Side-chain substitutions in a minibinder against a Nocardia restriction endonuclease

The target was a restriction endonuclease from Nocardia, with the sequence: MSDKQFEHALASLCRDSGCREVEVSRGSGDHGADVVALTPDGRRLILQAKRYNINRRVGDREMQQLVGGLTTCHRFDVAALVATASFTGPDRATAARSGIRLVDNRALAAWNSGTGPAAWE

The starting minibinder had the sequence: MSYRTAARIVLRRLRRYYRRRGRESRFRRLSRTLRRRFRRLSRARGGRATADQYILAAMIVVAELDDYFDDEILEVLEEAFEEMERASQ

Modelled complex:
């Protein structure tokens, strides 16, 4: 229950940002997308959400695994990894090379308040 | 919903959580940060932020200020969300 609240809050944020057909994935492992939606301009959006213990940065090996899962197992026009953590320079390079966008805790706060871009913008 | 109402609902429940764990000083810092963030969120949304927007902001603040973001605090936030939903009607 508790882990799902982060995913549902992200789904609600997508709806408030104009997305349609927003769904929280029922895939029981984390084989990639936790939220799927259509952006206001009709692109297929997938989000993976990671609630970290604080605090710490996503490790390079973990980043590679997350990116690989998203790109291999899903079709998307826009894909983003949303985390309650910071990303390192190598993490950003890995995601960029694979076309995966990163939303760290600070970017998520800006998106939620409407003072920064959404994940697909 | 006003940010003051949202903050009252969320912080009453978080205070109980932190006090039970002997972390009152952590709660005082979180309380100041959360009120500031809720106020900014409300102003950016024309004074009309939703319960969903406030709860996501609370999760963000907790993630920034707590060394451990466990399942129990998420249950506390879920209860706060439900109360905010009722208060928004």
């Amino acid at each position: 229950m508790s882990d799902k609240q982060f995913e549902h809050a992200l789904a609600s944020l997508c709806r408030d940002s104009g997305c349609r057909e927003v769904e929280v994935s029922r895939g029981s492992g984390d084989h990639g997308a936790d939220v799927v939606a259509l952006t206001p301009d009709g692109r297929r959006l997938i989000l993976q959400a990671k609630r970290y213990n604080i605090n710490r940065r996503v490790g390079d090996r973990e980043m590679q695994q997350l990116v690989g899962g998203l790109t291999t197992c899903h079709r998307f026009d826009v894909a983003a990894l949303v985390a309650t953590a910071s990303f390192t320079g190598p993490d950003r390079a890995t995601a960029a090379r694979s076309g995966i966008r990163l939303v760290d805790n600070r970017a998520l706060a800006a998106w939620n308040s409407g003072t920064g871009p959404a994940a697909w913008e | 919903m006003s940010y003051r109402t949202a903050a009252r609902i969320v912080l009453r429940r978080l205070r109980r959580y932190y006090r039970r764990r002997g972390r009152e000083s952590r709660f005082r810092r979180l309380s100041r940060t959360l009120r500031r963030r809720f106020r900014r969120l409300s102003r950016a949304r024309g004074g009309r932020a939703t319960a969903d927007q406030y709860i996501l902001a609370a999760m963000i603040v907790v993630a920034e200020l707590d060394d451990y973001f466990d399942d129990e605090i998420l249950e506390v936030l879920e209860e706060a969300f439900e109360e905010m939903e009722r208060a928004s009607q």

All structures and effects on binding described here were computed, and none was tested by experiment.

The first mutant carried R45→Q in binder helix 2, and predicted binding moved downward. Arginine had hydrogen-bonded to the backbone of target N112, whereas glutamine only grazed target N112, S113 and G114. The shorter side chain probably lacked the reach, and the starting design remained the parent, the best design so far.

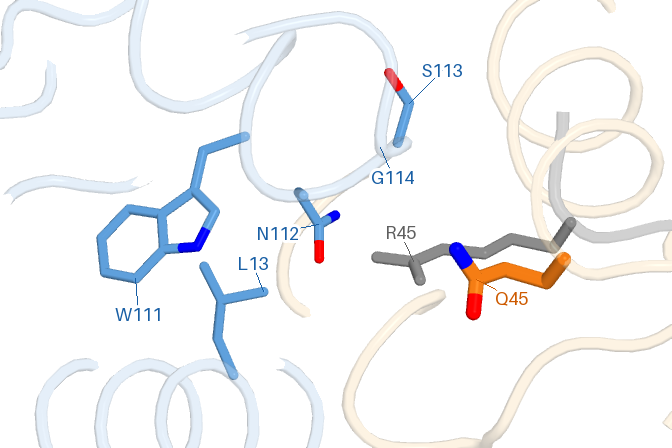
R45→Q beside target N112, S113 and G114, with the old side chain gray, the new one orange and target residues blue. Here and below, any dashes link polar atoms that lie close in one sampled model; the text follows the consensus of the predictions, so the two can differ.

Introducing I60→E/A63→I/F69→M/E78→R severely impaired predicted binding, leaving no reliable model of the complex. In the parent, binder I60 rested against target L108 and A109. Burying a carboxylate there would plausibly be costly, although its effect could not be separated from the others.

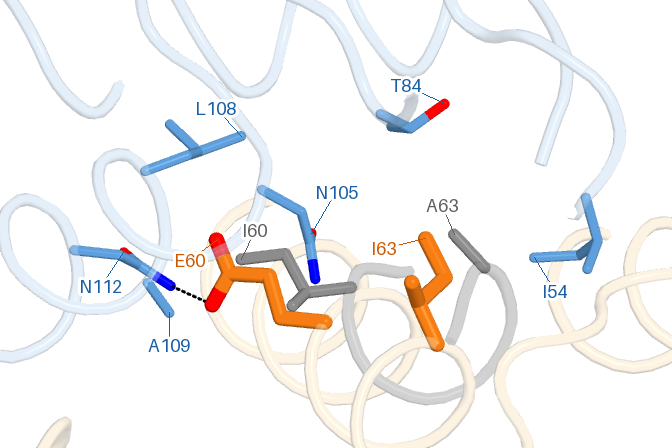
I60→E/A63→I near target I54, T84, L108 and A109.

Computationally, the R45→N/E64→N/F69→H/F81→V mutant bound less favorably than the parent. Binder N45 bonded to the backbone of target S113 instead of N112, and H69 lost the packing and backbone hydrogen bond that phenylalanine had made with target R51. These changes may have outweighed a new backbone bond between binder A63 and target I54.

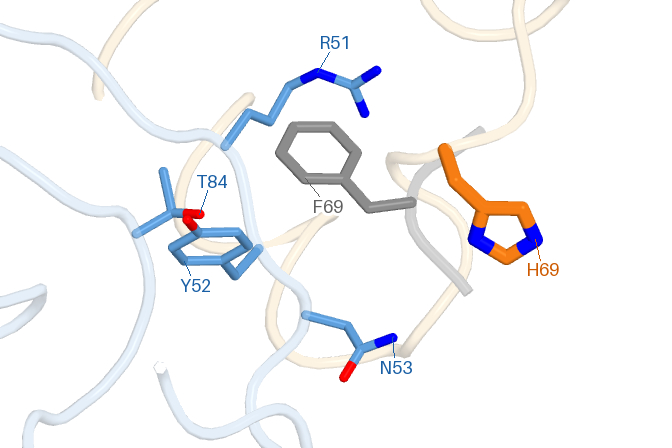
F69→H near target R51, Y52 and N53.

With L41→Y/Y68→W/D71→Q/E78→L, affinity was expected to fall sharply. Binder L41 and Y68 had lain against target S113 and N53, respectively, and bulkier rings may have fitted poorly. The mutant could not be placed with confidence, so the cause remained uncertain.

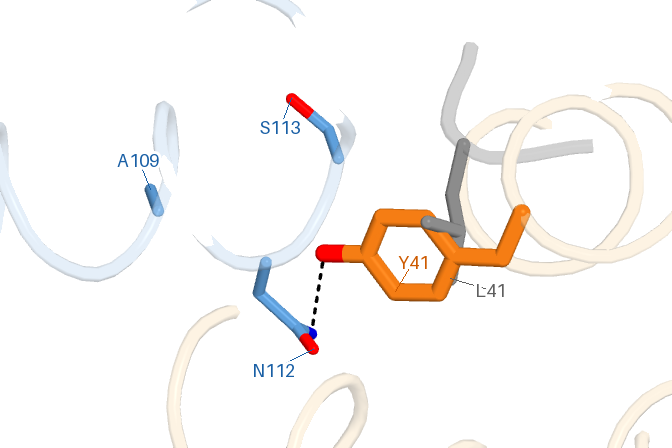
L41→Y near target A109, N112 and S113.

When modeled, Q53→N/L56→F/D70→N/E75→Q appeared to impair binding greatly, and no dependable arrangement emerged. Binder L56, in helix 3, had nestled among target F6, A9, L108 and N112. Phenylalanine may have overfilled this largely nonpolar site, though it was never tried alone.

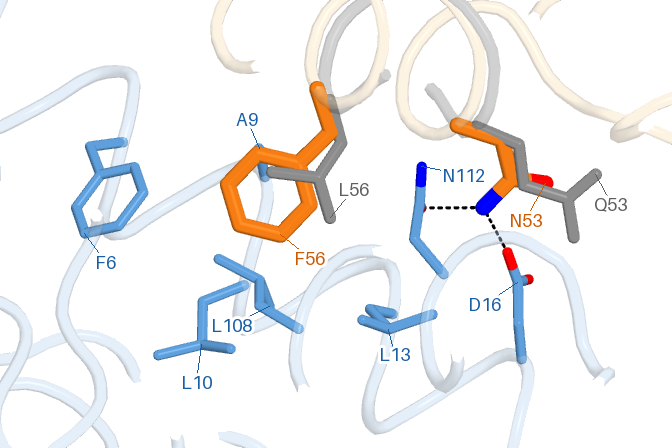
L56→F/Q53→N among target F6, A9, D16, L108 and N112.

For R45→D/E64→A/F69→I/L74→Y, the direction of predicted binding was downward. Binder D45 made no lasting target contact, and I69 gave up the hold on target R51. Binder Y74 kept its packing against R51 and extended it to target S2, apparently too little to compensate.

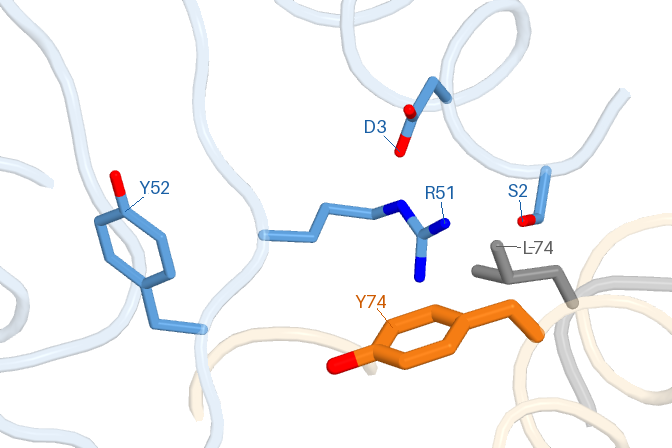
L74→Y near target S2 and R51.

Introduced into binder helix 4, E78→Q had essentially no effect on predicted binding and was not retained. Glutamine gained a hydrogen bond to target Q5 but lost packing against target M1, while binder D67 picked up a bond to target N55. The negative charge seemed dispensable.

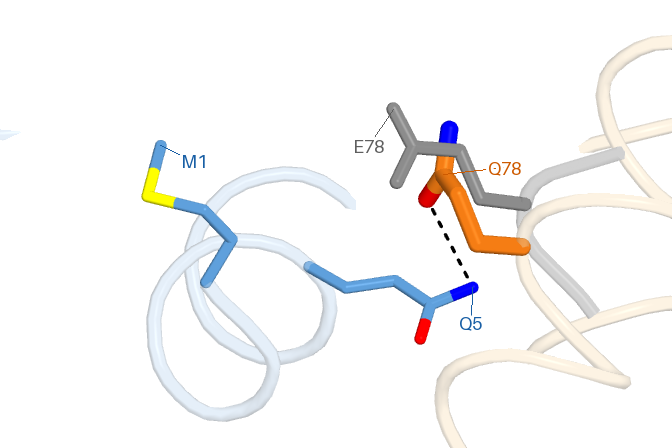
E78→Q beside target M1 and Q5.

In the calculations, the binder carrying Q53→H bound far more favorably than the parent. This helix 3 position kept its backbone hydrogen bond with target N112 and added a hydrogen bond to target D16. An imidazole ring can donate a hydrogen bond to a carboxylate, which probably explained the gain. This mutant became the parent.

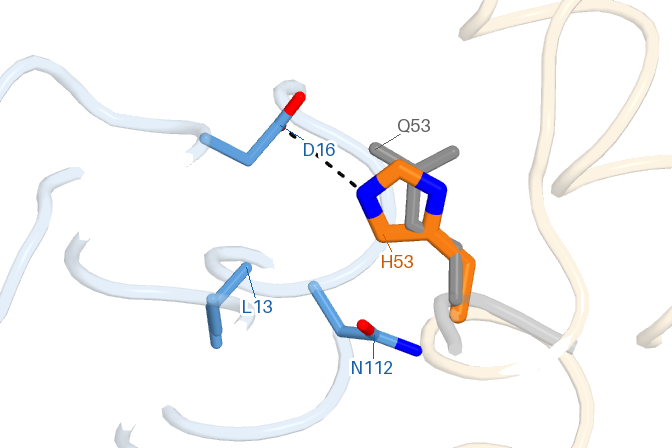
Q53→H among target L13, D16 and N112.

With A63→S/L74→M/E75→Q/E78→R added, affinity was expected to increase. Binder S63 packed against target T84 and bonded backbone to backbone with target I54, a bond that alanine had also made in an earlier mutant. The flexible M74 reached target Q5 as well as S2 and R51, whereas binder R78 only brushed Q5 and Q75 made no stable contact. Closer fit at positions 63 and 74 was a plausible but unisolated cause, and all four substitutions passed into the new parent.

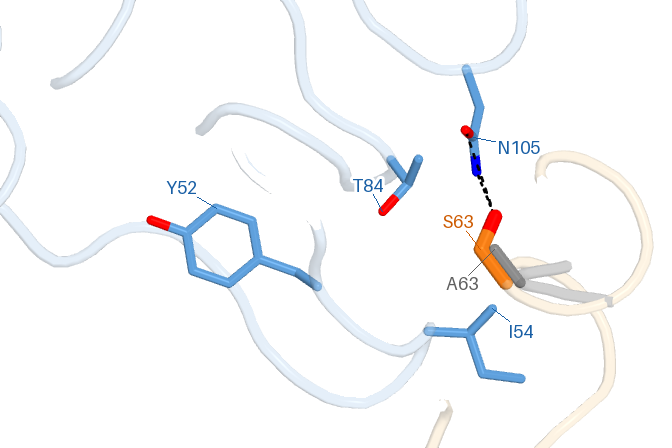
A63→S near target Y52, I54 and T84.

Modeling of L41→H/L56→I/L65→F/D70→N indicated weaker binding. Binder I56 touched target L13 but no longer F6, suggesting that a β-branched side chain suited the site less well than leucine. Packing gained elsewhere, including binder H41 against target N112, did not rescue the combination.

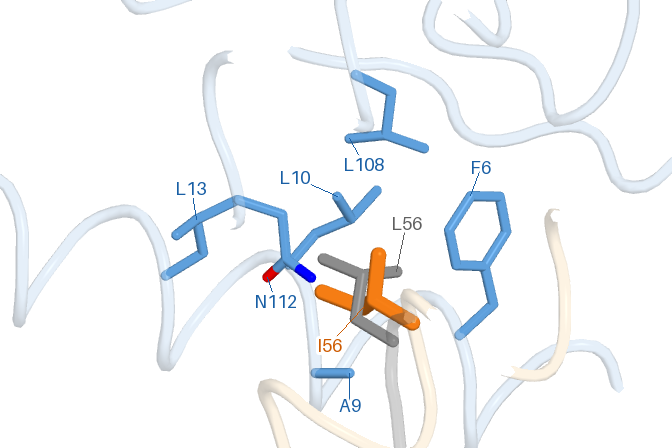
L56→I among target F6, A9, L13 and L108.

Predicted binding for L41→I/H53→F/E64→F/L65→E went down. Binder F53 lay against target S12, L13 and D16, but its ring could not hydrogen-bond to the aspartate. Binder positions 41, 44 and 45 also lost their packing against target S113. Either loss may have outweighed the new contacts of binder F64 with target I54 and N105.

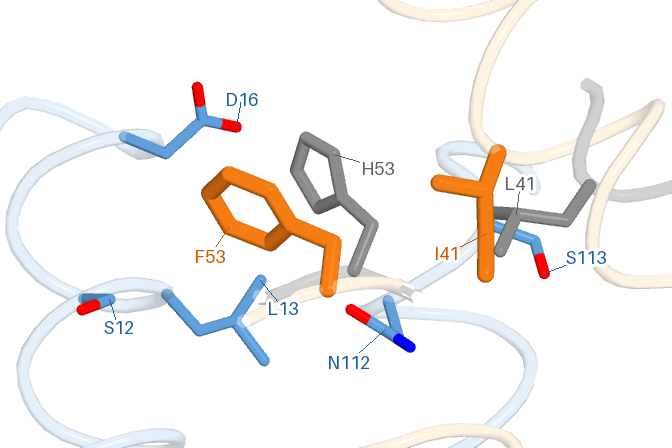
H53→F/L41→I near target S12, L13, D16, N112 and S113.

Placed in the same parent, H53→Y/A57→H/E64→F/D66→L greatly weakened predicted binding and yielded no trustworthy complex. The histidine partner of target D16 was gone, and a ring replaced the small binder A57 near target N112. Lost bonding and crowding were both possible causes.

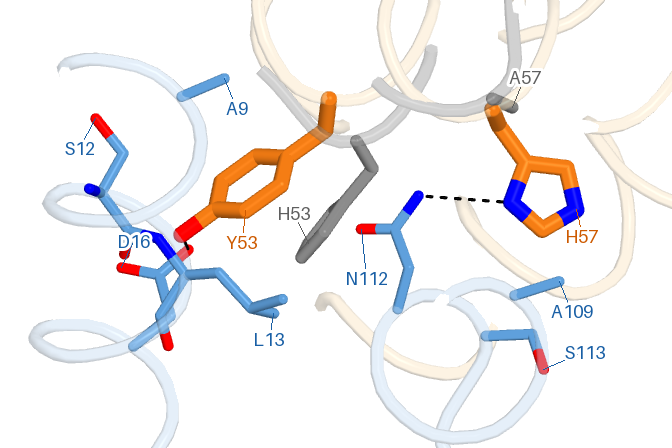
H53→Y/A57→H near target D16, A109 and N112.

Computationally, the F69→Y mutant bound comparably to the parent, which was kept. Tyrosine in this binder loop still packed against and hydrogen-bonded to target R51, as befitted a conservative exchange. New bonds from binder S63 to target Y52 and T84 brought no evident benefit.

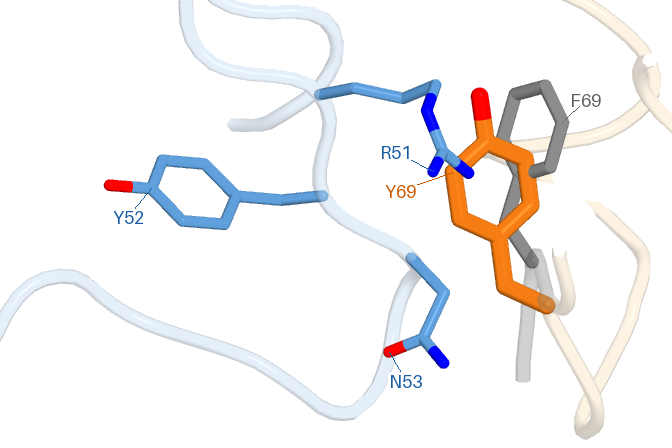
F69→Y beside target R51, Y52 and N53.

Given L65→E/F69→D/D70→P/V76→A, affinity was expected to stay about level, and the parent was unchanged. Binder D69 disengaged, D67 lost its bonds to target N53 and N55, and D71 lost its salt bridge to target R51. New packing of binder P70 against target N53 and binder L56 against target L13 may have compensated, but the contacts did not fully explain this tolerance.

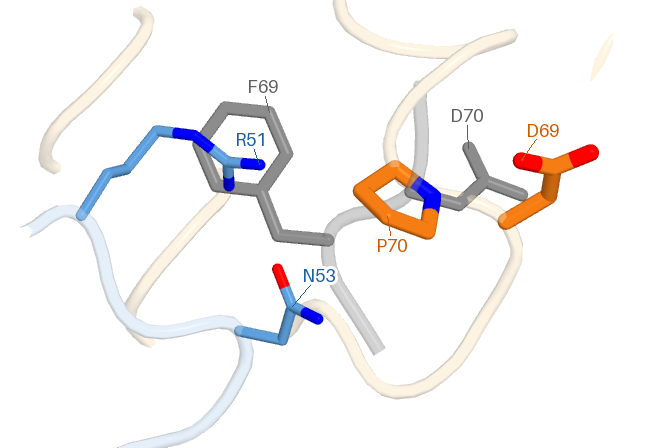
F69→D/D70→P near target R51 and N53, with the old binder laid onto the new pose.

When modeled alone, D67→E appeared to leave binding unaffected and was not adopted. The longer side chain only skimmed target N53 and I54, and the hydrogen bonds to target N53 and N55 disappeared. Such loop bonds may have been worth little in competition with water.

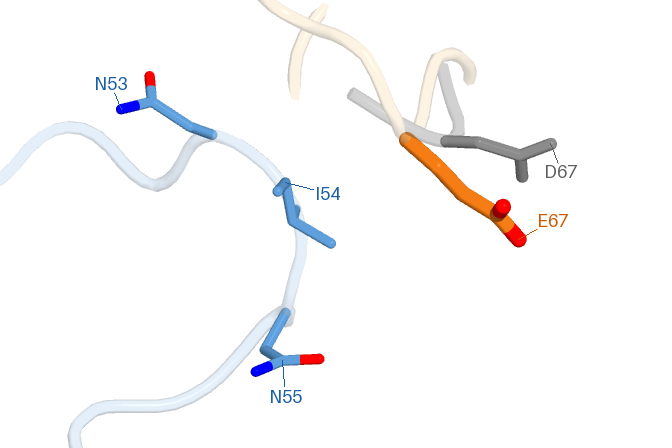
D67→E near target N53, I54 and N55.

For D67→V, predicted binding moved in neither direction, and the parent stood. Valine preserved the backbone bond with target N53 but lost the bond to target N55, again suggesting that the aspartate side chain contributed little.

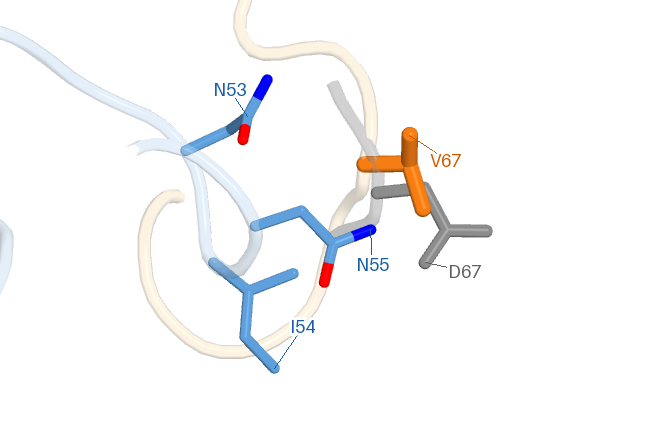
D67→V near target N53, I54 and N55.

Introducing R78→M made no appreciable difference to predicted binding, and it was not carried forward. Methionine packed against target Q5, which arginine had only brushed. Contacts elsewhere shifted both ways and perhaps canceled: binder M59 traded target Q5 for A9, binder L56 reached target L13, and binder D71 and M74 lost interactions with target R51.

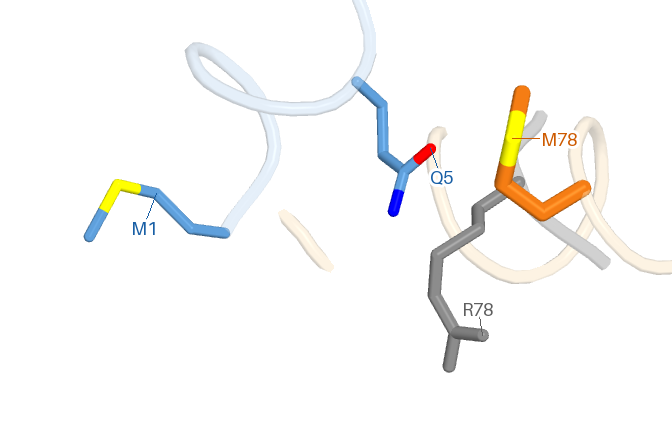
R78→M beside target M1 and Q5.

The best design overall carried Q53→H/A63→S/L74→M/E75→Q/E78→R. It had a confidently modeled interface and was predicted to bind far better than the starting design. Its sequence was: MSYRTAARIVLRRLRRYYRRRGRESRFRRLSRTLRRRFRRLSRARGGRATADHYILAAMIVVSELDDYFDDEIMQVLREAFEEMERASQ

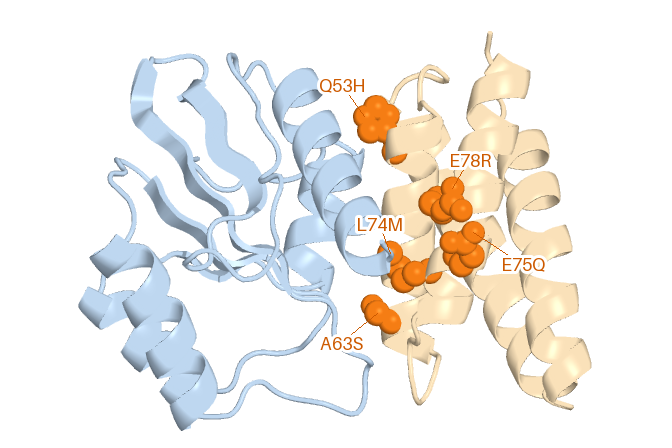
The final complex, with the target pale blue, the binder pale orange and side chains that differ from the start as orange spheres.

The predictions favored a binder whose helix 3 laid nonpolar L56, M59 and I60 across target F6, A9, L108 and A109, with polar partners alongside. The clearest preference was histidine at binder position 53, facing target D16. The long R45 was also preferred, reaching the backbone of target N112 and, in the final design, forming a salt bridge with D16. Binder L41 against target S113 and D52 bonded to target S12 completed that side. Across the interface, a small S63 near target I54 and T84 and a flexible M74 against target S2, Q5 and R51 were favored as part of a group. Binder positions 67, 69 and 78 tolerated some variation, and extra contacts did not by themselves improve predicted binding.

The predictions argued against shortening binder R45. On the weaker evidence of combined substitutions, they also disfavored replacing H53 with phenylalanine or tyrosine, reshaping L56, placing a charge at position 60 and adding rings at positions 41 and 57.